# Antibody recognition of a DUF3240 domain-containing protein

The target was a DUF3240 domain-containing protein from Hyphomicrobiales.

Target sequence: MDQPVCKLTLVYLPASEAHIVELMLNADPPLQGFTTFEAEGHGHSFSNATMRERVRGRIARGMLIVVLPRVRVPSLLDEIRVKAAIADLVYWVEPVDAFGRLAPVTASSHGADTVTE

Starting antibody Fv, numbered sequentially along each chain: VH: QVQLQESGPGLVKPSETLSLTCTVSGGSVSSGGYQWGWIRQPPGKGLEWIGSIYNIGFAYYNPSLKSRVTISVDTSKNQFSLKMNSMTAADTAVYYCARLKLYYDSEIKGYVGLIIDYWGQGTLVTVSS VL: QSALTQPPSVSGAPGQRVAISCTGSSAYIGATASVHWYQQLPRTAPKLLIYGNNKRPSGVPDRFSGSQSGTSASLVITGLQPEDEADYFCQSSDLDTHEVVFGTGTKVTVL

Predicted starting complex, target first:
């Protein structure tokens, strides 16, 4: 891997999550895995939510994070916008200094290893 | 298949603003993952990318032209447009609209850059008094 | 000044091989920056000929081939035909800025 990566974060209404997840799973080329969480939004309301969630001033939010090549972010957002038609989607992008998968340590029975190129 | 057609004036006076429109058929400017862009070619000379835009509004411009260029998309008309201010004789060229795509190469497992997969027919714009 | 430089012209007789070079900085030609090639027949729009250094779109004859090494890319035409007389442009992009750059262009003349 030799292309810079970044972290894309999406925030959305929970009802949109299934649709967003489907879009992410069907992305071409495939994205690496992504993670969703539940969260509470405070402060500014969604455009349509103020008529319904006034009791505690809290609005439920879905969140999704994914690490991907930086160059892909604008095209992926363009695909999401076109296919999801989601009114209250917020995003941001953060630099990622390093990304990888830790492999299990494999014991060597001899000290000699083959260098691969 | 996607077809792109430029329209606009063929003659522009010096210092005036060029306004060109590209009409998309056989496809949609709302198709996600594409940039919609403009490339020009002075008569007998090479190609120069002017700029391009994703439908969501991320726009990219040639640094040498950026101060006087705006590209926009009109999804209701299935069109995208170029405005270029302060035209001079040096801006006389054939103007092409184009579709660009960021391409992933599965063999090298990486992005290989922006590729122009469809070009318009081109329209000559002459800047003359 | 172009970020990608090509010879102004090359020529060959029918059936011969011609090669067109495209040179630039490592930002535009290298391990993560691929070169694409366009053919422009007289008084027509350019059309994609080679992408990703060496891949041919459907409909492009296999006598057109591309390669890349270091900060140089090459388009090769074998079995040169009269209809190959055209201008050829290399093109790359800066993946961080999305800036698109074309080479200076090469006219191929069939003798």

All structures here were modeled, and every effect on binding is a prediction rather than a measurement.

## Heavy-chain CDR-H2 and CDR-H1

The first step put asparagine in place of heavy-chain Tyr54, in CDR-H2. Benchmarked against the starting design, the variant ranked far lower for predicted binding. The tyrosine had rested against Pro74, Ser75 and Asp78 on a target helix. The variant could not be placed reliably on the target, so its contacts were unknown, but a small polar amide was probably a poor substitute for a broad ring. The starting design remained the incumbent, the best design so far.

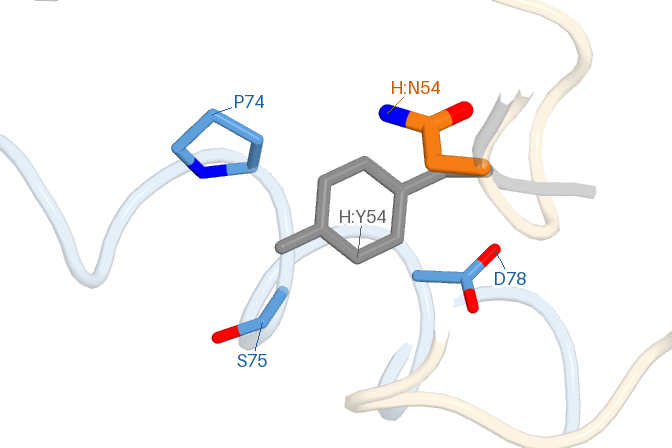
Asparagine (orange) in place of heavy-chain Tyr54 (gray), laid onto the earlier pose beside target Pro74, Ser75 and Asp78 (blue). These views use one predicted model apiece and draw its polar contacts as dashes; the text goes by what most predictions agree on, which may be fewer bonds.

With histidine in place of heavy-chain Asn55, the modeled grip on the target was about as tight as before. Both residues hydrogen-bonded to target Asp78 through their backbone. Histidine added a further bond to that aspartate, while heavy-chain Tyr111 stopped packing against target Gln3. The extra polar contact brought no net advantage, and asparagine stayed.

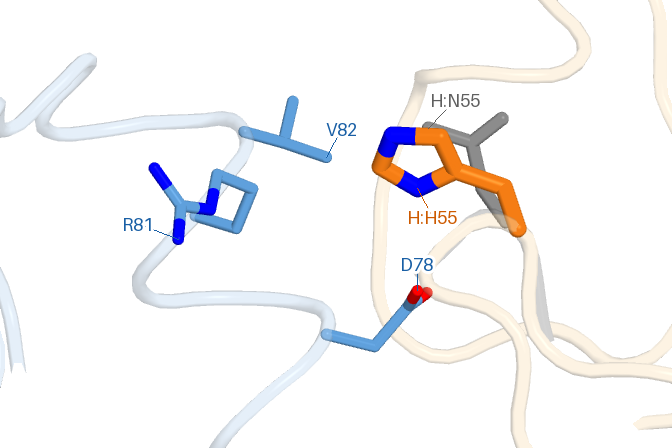
Histidine in place of heavy-chain Asn55, with target Asp78, Arg81 and Val82.

Threonine in place of heavy-chain Gly32, in CDR-H1, brought a loss of predicted affinity. Glycine had only grazed target Asp78, Glu79 and Val82. Threonine packed against Glu79 and Val82, but heavy-chain Asn55 and Ile56 lost their backbone hydrogen bonds to Asp78. The added bulk seemed to buy local contact at the expense of the neighboring loop's fit, and the mutation was dropped.

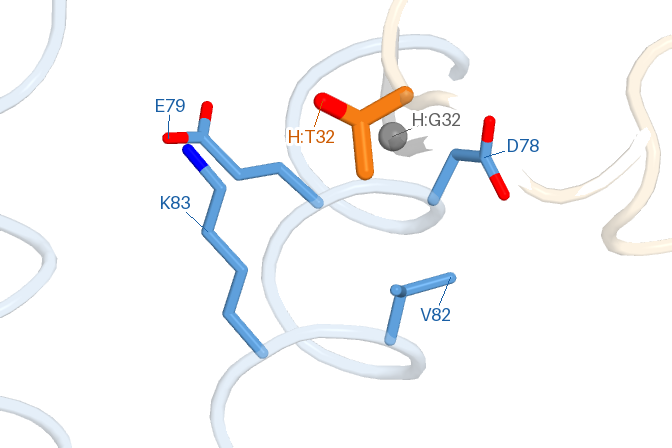
Threonine in place of heavy-chain Gly32, with target Asp78, Glu79, Val82 and Lys83.

The next step put tyrosine in place of heavy-chain Phe58, in CDR-H2, and the variant ranked below the incumbent for predicted binding. Phenylalanine had lain against target Pro74 and Leu77, both nonpolar. Tyrosine differs only by a hydroxyl, which may have been costly to bury there, although the variant gave no dependable pose in which to check this. Phenylalanine was kept.

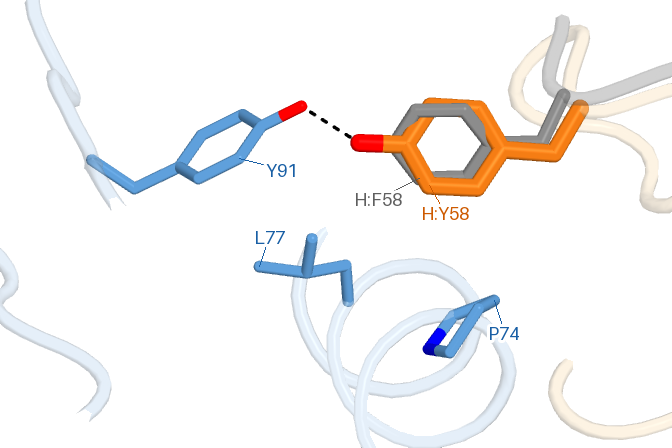
Tyrosine in place of heavy-chain Phe58, with target Pro74, Leu77 and Tyr91.

Aspartate in place of the same heavy-chain Phe58 left the predicted grip far looser. Again the arrangement of the complex was uncertain. Aspartate removed the ring that had covered target Pro74 and Leu77 and offered a charge instead. Together with the tyrosine result, this suggested a patch that preferred a wholly nonpolar partner. The incumbent stood.

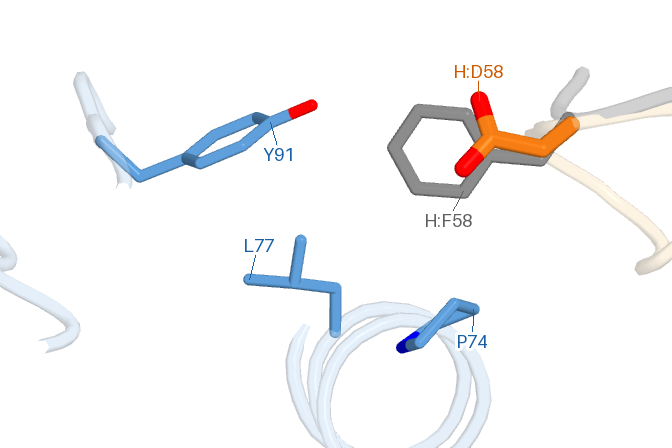
Aspartate in place of heavy-chain Phe58, with target Pro74, Leu77 and Tyr91.

## CDR-H3 and the edges of the interface

Arginine in place of heavy-chain Gly110, in CDR-H3, produced a gain in predicted affinity. Glycine had made only glancing contact with target Gln3. Arginine packed against that glutamine and hydrogen-bonded to the backbone of target Met1. Its long side chain, tipped with hydrogen-bond donors, apparently reached a part of the target's N-terminal segment that glycine could not. This variant became the incumbent.

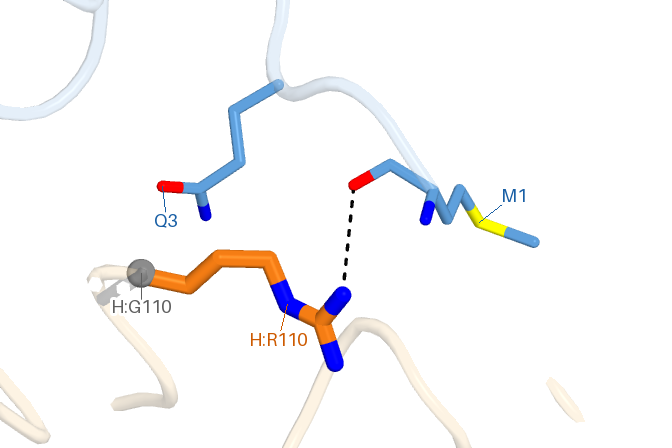
Arginine in place of heavy-chain Gly110, with target Met1 and Gln3.

Set against that new incumbent, a variant with threonine in place of heavy-chain Ser31, in CDR-H1, ranked about equally for predicted binding. Either residue merely brushed target Asp78 and Val82. The added methyl group found no firmer contact, and serine was retained.

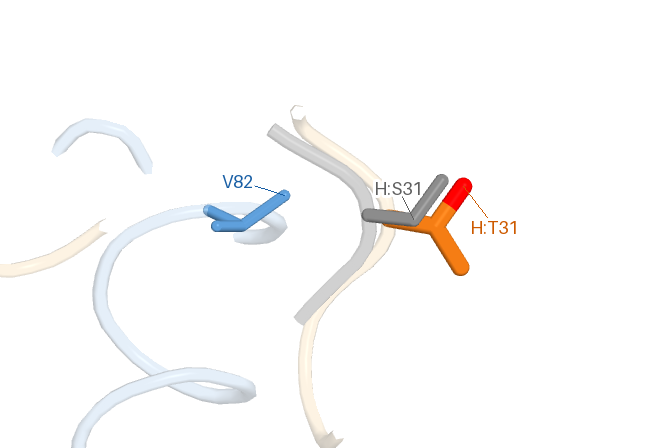
Threonine in place of heavy-chain Ser31, with target Val82.

Valine in place of heavy-chain Ile116, in CDR-H3, made the expected grip neither appreciably tighter nor looser. Neither side chain was in steady contact with the target, and the loop seemed to tolerate a slightly smaller branched residue. The mutation was not carried forward.

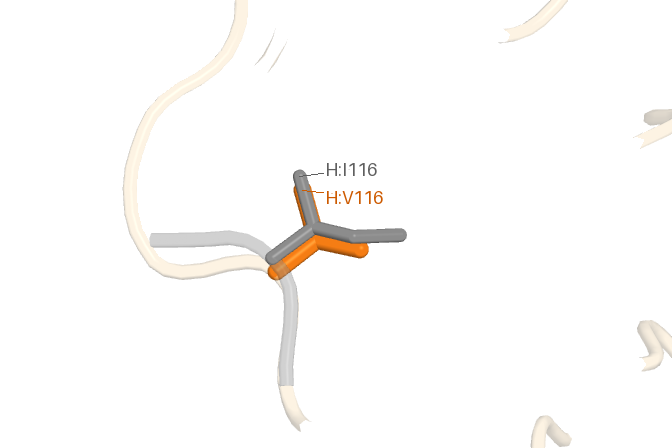
Valine in place of heavy-chain Ile116, with no target residue near enough to be drawn.

Serine in place of heavy-chain Gly113, also in CDR-H3, yielded a gain in computed affinity. The contacts did not explain it, since neither residue touched the target consistently. Serine allows fewer backbone conformations than glycine and might have steadied the loop, but this remained conjecture. Ser113 joined Arg110 in the incumbent's heavy chain.

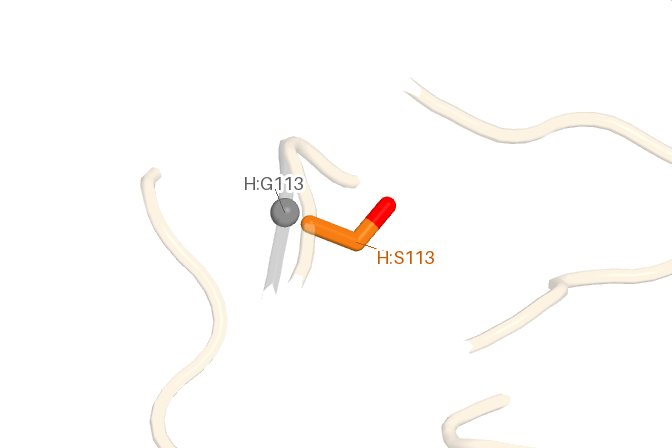
Serine in place of heavy-chain Gly113, with no target residue near enough to be drawn.

## Along the target's helical surface

A variant with threonine in place of heavy-chain Asn55, in CDR-H2, ranked higher than the incumbent for predicted binding. Threonine preserved the backbone hydrogen bond to target Asp78 and added packing against target Arg81. Its compact, branched side chain plausibly suited the nonpolar stem of that arginine. Elsewhere, heavy-chain Arg110 gained a hydrogen bond to the backbone of target Asp2. The mutation was adopted.

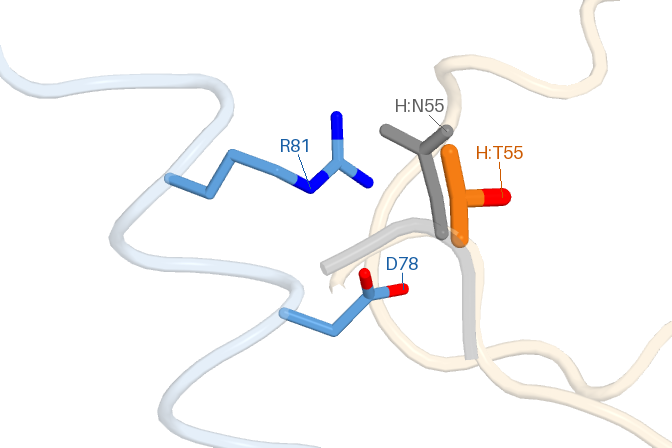
Threonine in place of heavy-chain Asn55, with target Asp78 and Arg81.

With tryptophan in place of heavy-chain Leu102, in CDR-H3, the modeled grip was looser than before. Tryptophan packed against target Val71, as leucine had. However, heavy-chain Tyr111 lost its packing against target Gln3 and Pro29, and heavy-chain Arg110 lost its bond to the backbone of target Asp2. The large indole probably disturbed the rest of the loop without finding a new partner. Leucine stayed.

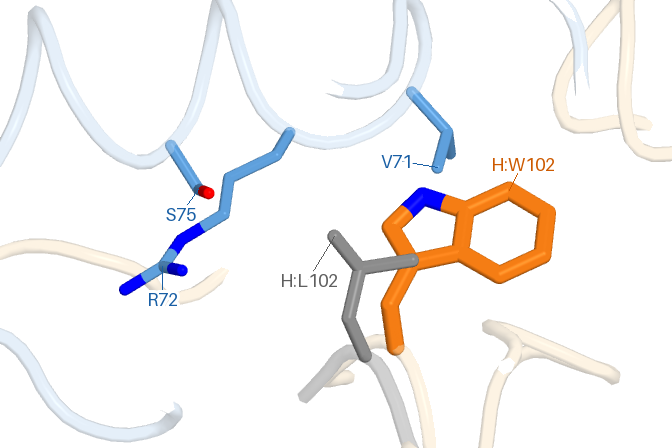
Tryptophan in place of heavy-chain Leu102, with target Val71, Arg72 and Ser75.

Asparagine in place of heavy-chain Gly32, in CDR-H1, led to a large loss of predicted affinity. Where glycine had skimmed the helix, asparagine pressed against target Glu79 and Val82, and light-chain His98 gained contact with target Val71. Meanwhile target Asp78 lost both the packing of heavy-chain Tyr54 and the backbone hydrogen bond from heavy-chain Thr55, and heavy-chain Arg110 let go of target Asp2. Threonine and asparagine at this position had thus each disrupted contacts with Asp78, which implied that CDR-H2 seated best when there was no side chain here. Glycine was kept.

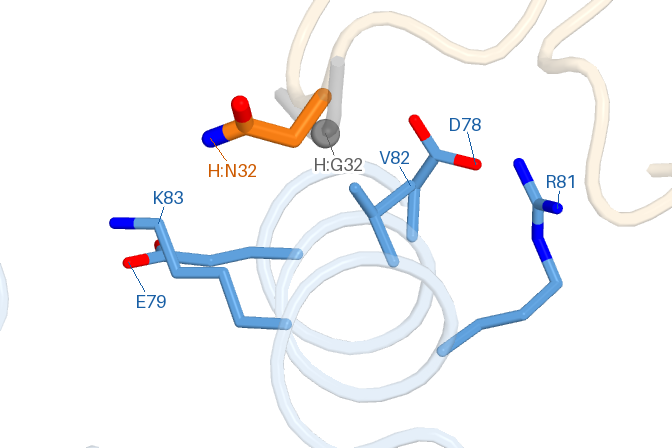
Asparagine in place of heavy-chain Gly32, with target Asp78, Glu79, Arg81, Val82 and Lys83.

Another step put histidine in place of heavy-chain Thr55, and the variant ranked lower than the incumbent for predicted binding. Histidine kept the backbone bond to target Asp78 and added hydrogen bonding and packing with that residue, but gave up the contact with target Arg81. Histidine had earlier matched asparagine, which also lacked that contact, so packing against Arg81 was a likely source of threonine's advantage. Threonine remained.

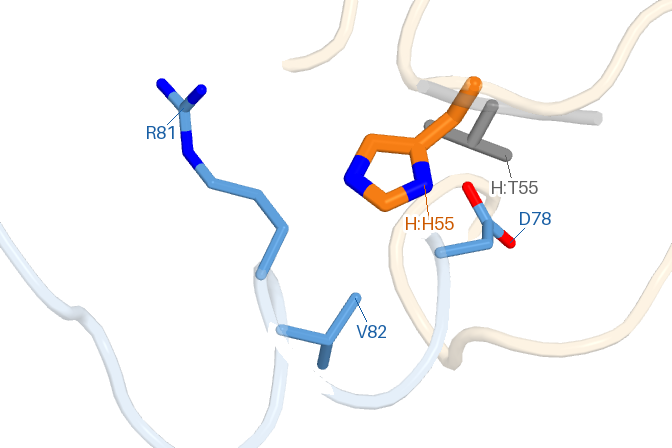
Histidine in place of heavy-chain Thr55, with target Asp78, Arg81 and Val82.

## Light-chain CDR-L1 and the target's N-terminus

Isoleucine in place of light-chain Ala31, in CDR-L1, left the predicted grip essentially unchanged. Alanine had just reached target Met1, whereas isoleucine made no lasting contact. The bond from heavy-chain Arg110 to the backbone of target Asp2 also disappeared, which suggested that this bond counted for little by itself. The incumbent was retained.

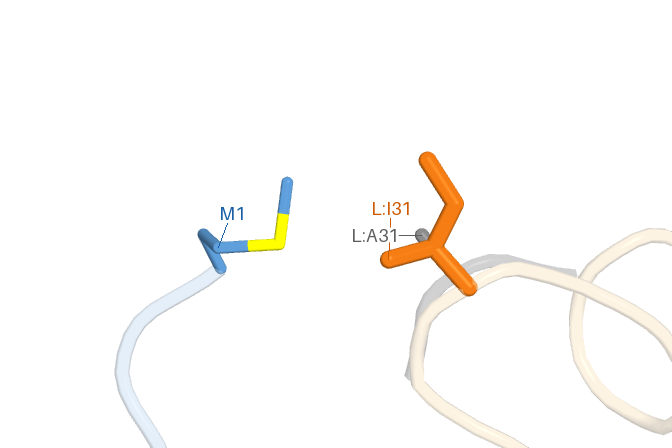
Isoleucine in place of light-chain Ala31, with target Met1.

## The interface as a whole

The best design carried three heavy-chain mutations: threonine in place of Asn55, arginine in place of Gly110 and serine in place of Gly113. It ranked far above the starting design for predicted binding, although its interface was modeled with only moderate confidence.

Final sequence: VH: QVQLQESGPGLVKPSETLSLTCTVSGGSVSSGGYQWGWIRQPPGKGLEWIGSIYTIGFAYYNPSLKSRVTISVDTSKNQFSLKMNSMTAADTAVYYCARLKLYYDSEIKRYVSLIIDYWGQGTLVTVSS VL: QSALTQPPSVSGAPGQRVAISCTGSSAYIGATASVHWYQQLPRTAPKLLIYGNNKRPSGVPDRFSGSQSGTSASLVITGLQPEDEADYFCQSSDLDTHEVVFGTGTKVTVL

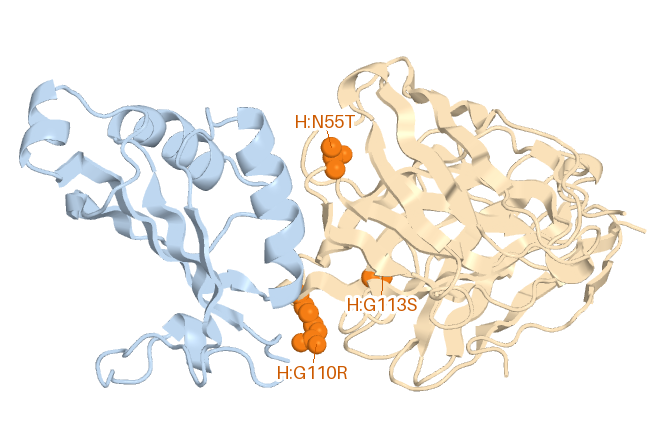
The final complex, with the target in pale blue, the antibody in pale orange and the mutated side chains as orange spheres.

The predictions favored a binder that sat closely around target Asp78, with backbone hydrogen bonds from heavy-chain Gly33, Thr55 and Ile56. Nearby in the heavy chain, they preferred tyrosine's ring at position 54, a compact threonine at 55 against target Arg81, a nonpolar ring at 58 over target Pro74 and Leu77, and glycine at 32. Heavy-chain Ile56 added packing along the helix, and the backbone of heavy-chain Ser30 bonded to Arg81.

In CDR-H3, they favored leucine over tryptophan at 102, a long hydrogen-bond donor at 110 for the target's N-terminus, and serine at 113 for reasons unresolved. Heavy-chain Tyr111 spanned target Gln3, Pro29, Pro69, Val71 and Arg72, while heavy-chain Tyr104 met Pro29 and light-chain Leu95 met Val71, though none of these antibody residues was varied.

The heavy-chain changes that the predictions disfavored were a small amide at 54, polarity or charge at 58, and added bulk at 32 or 102, where a larger side chain came at the cost of established contacts elsewhere.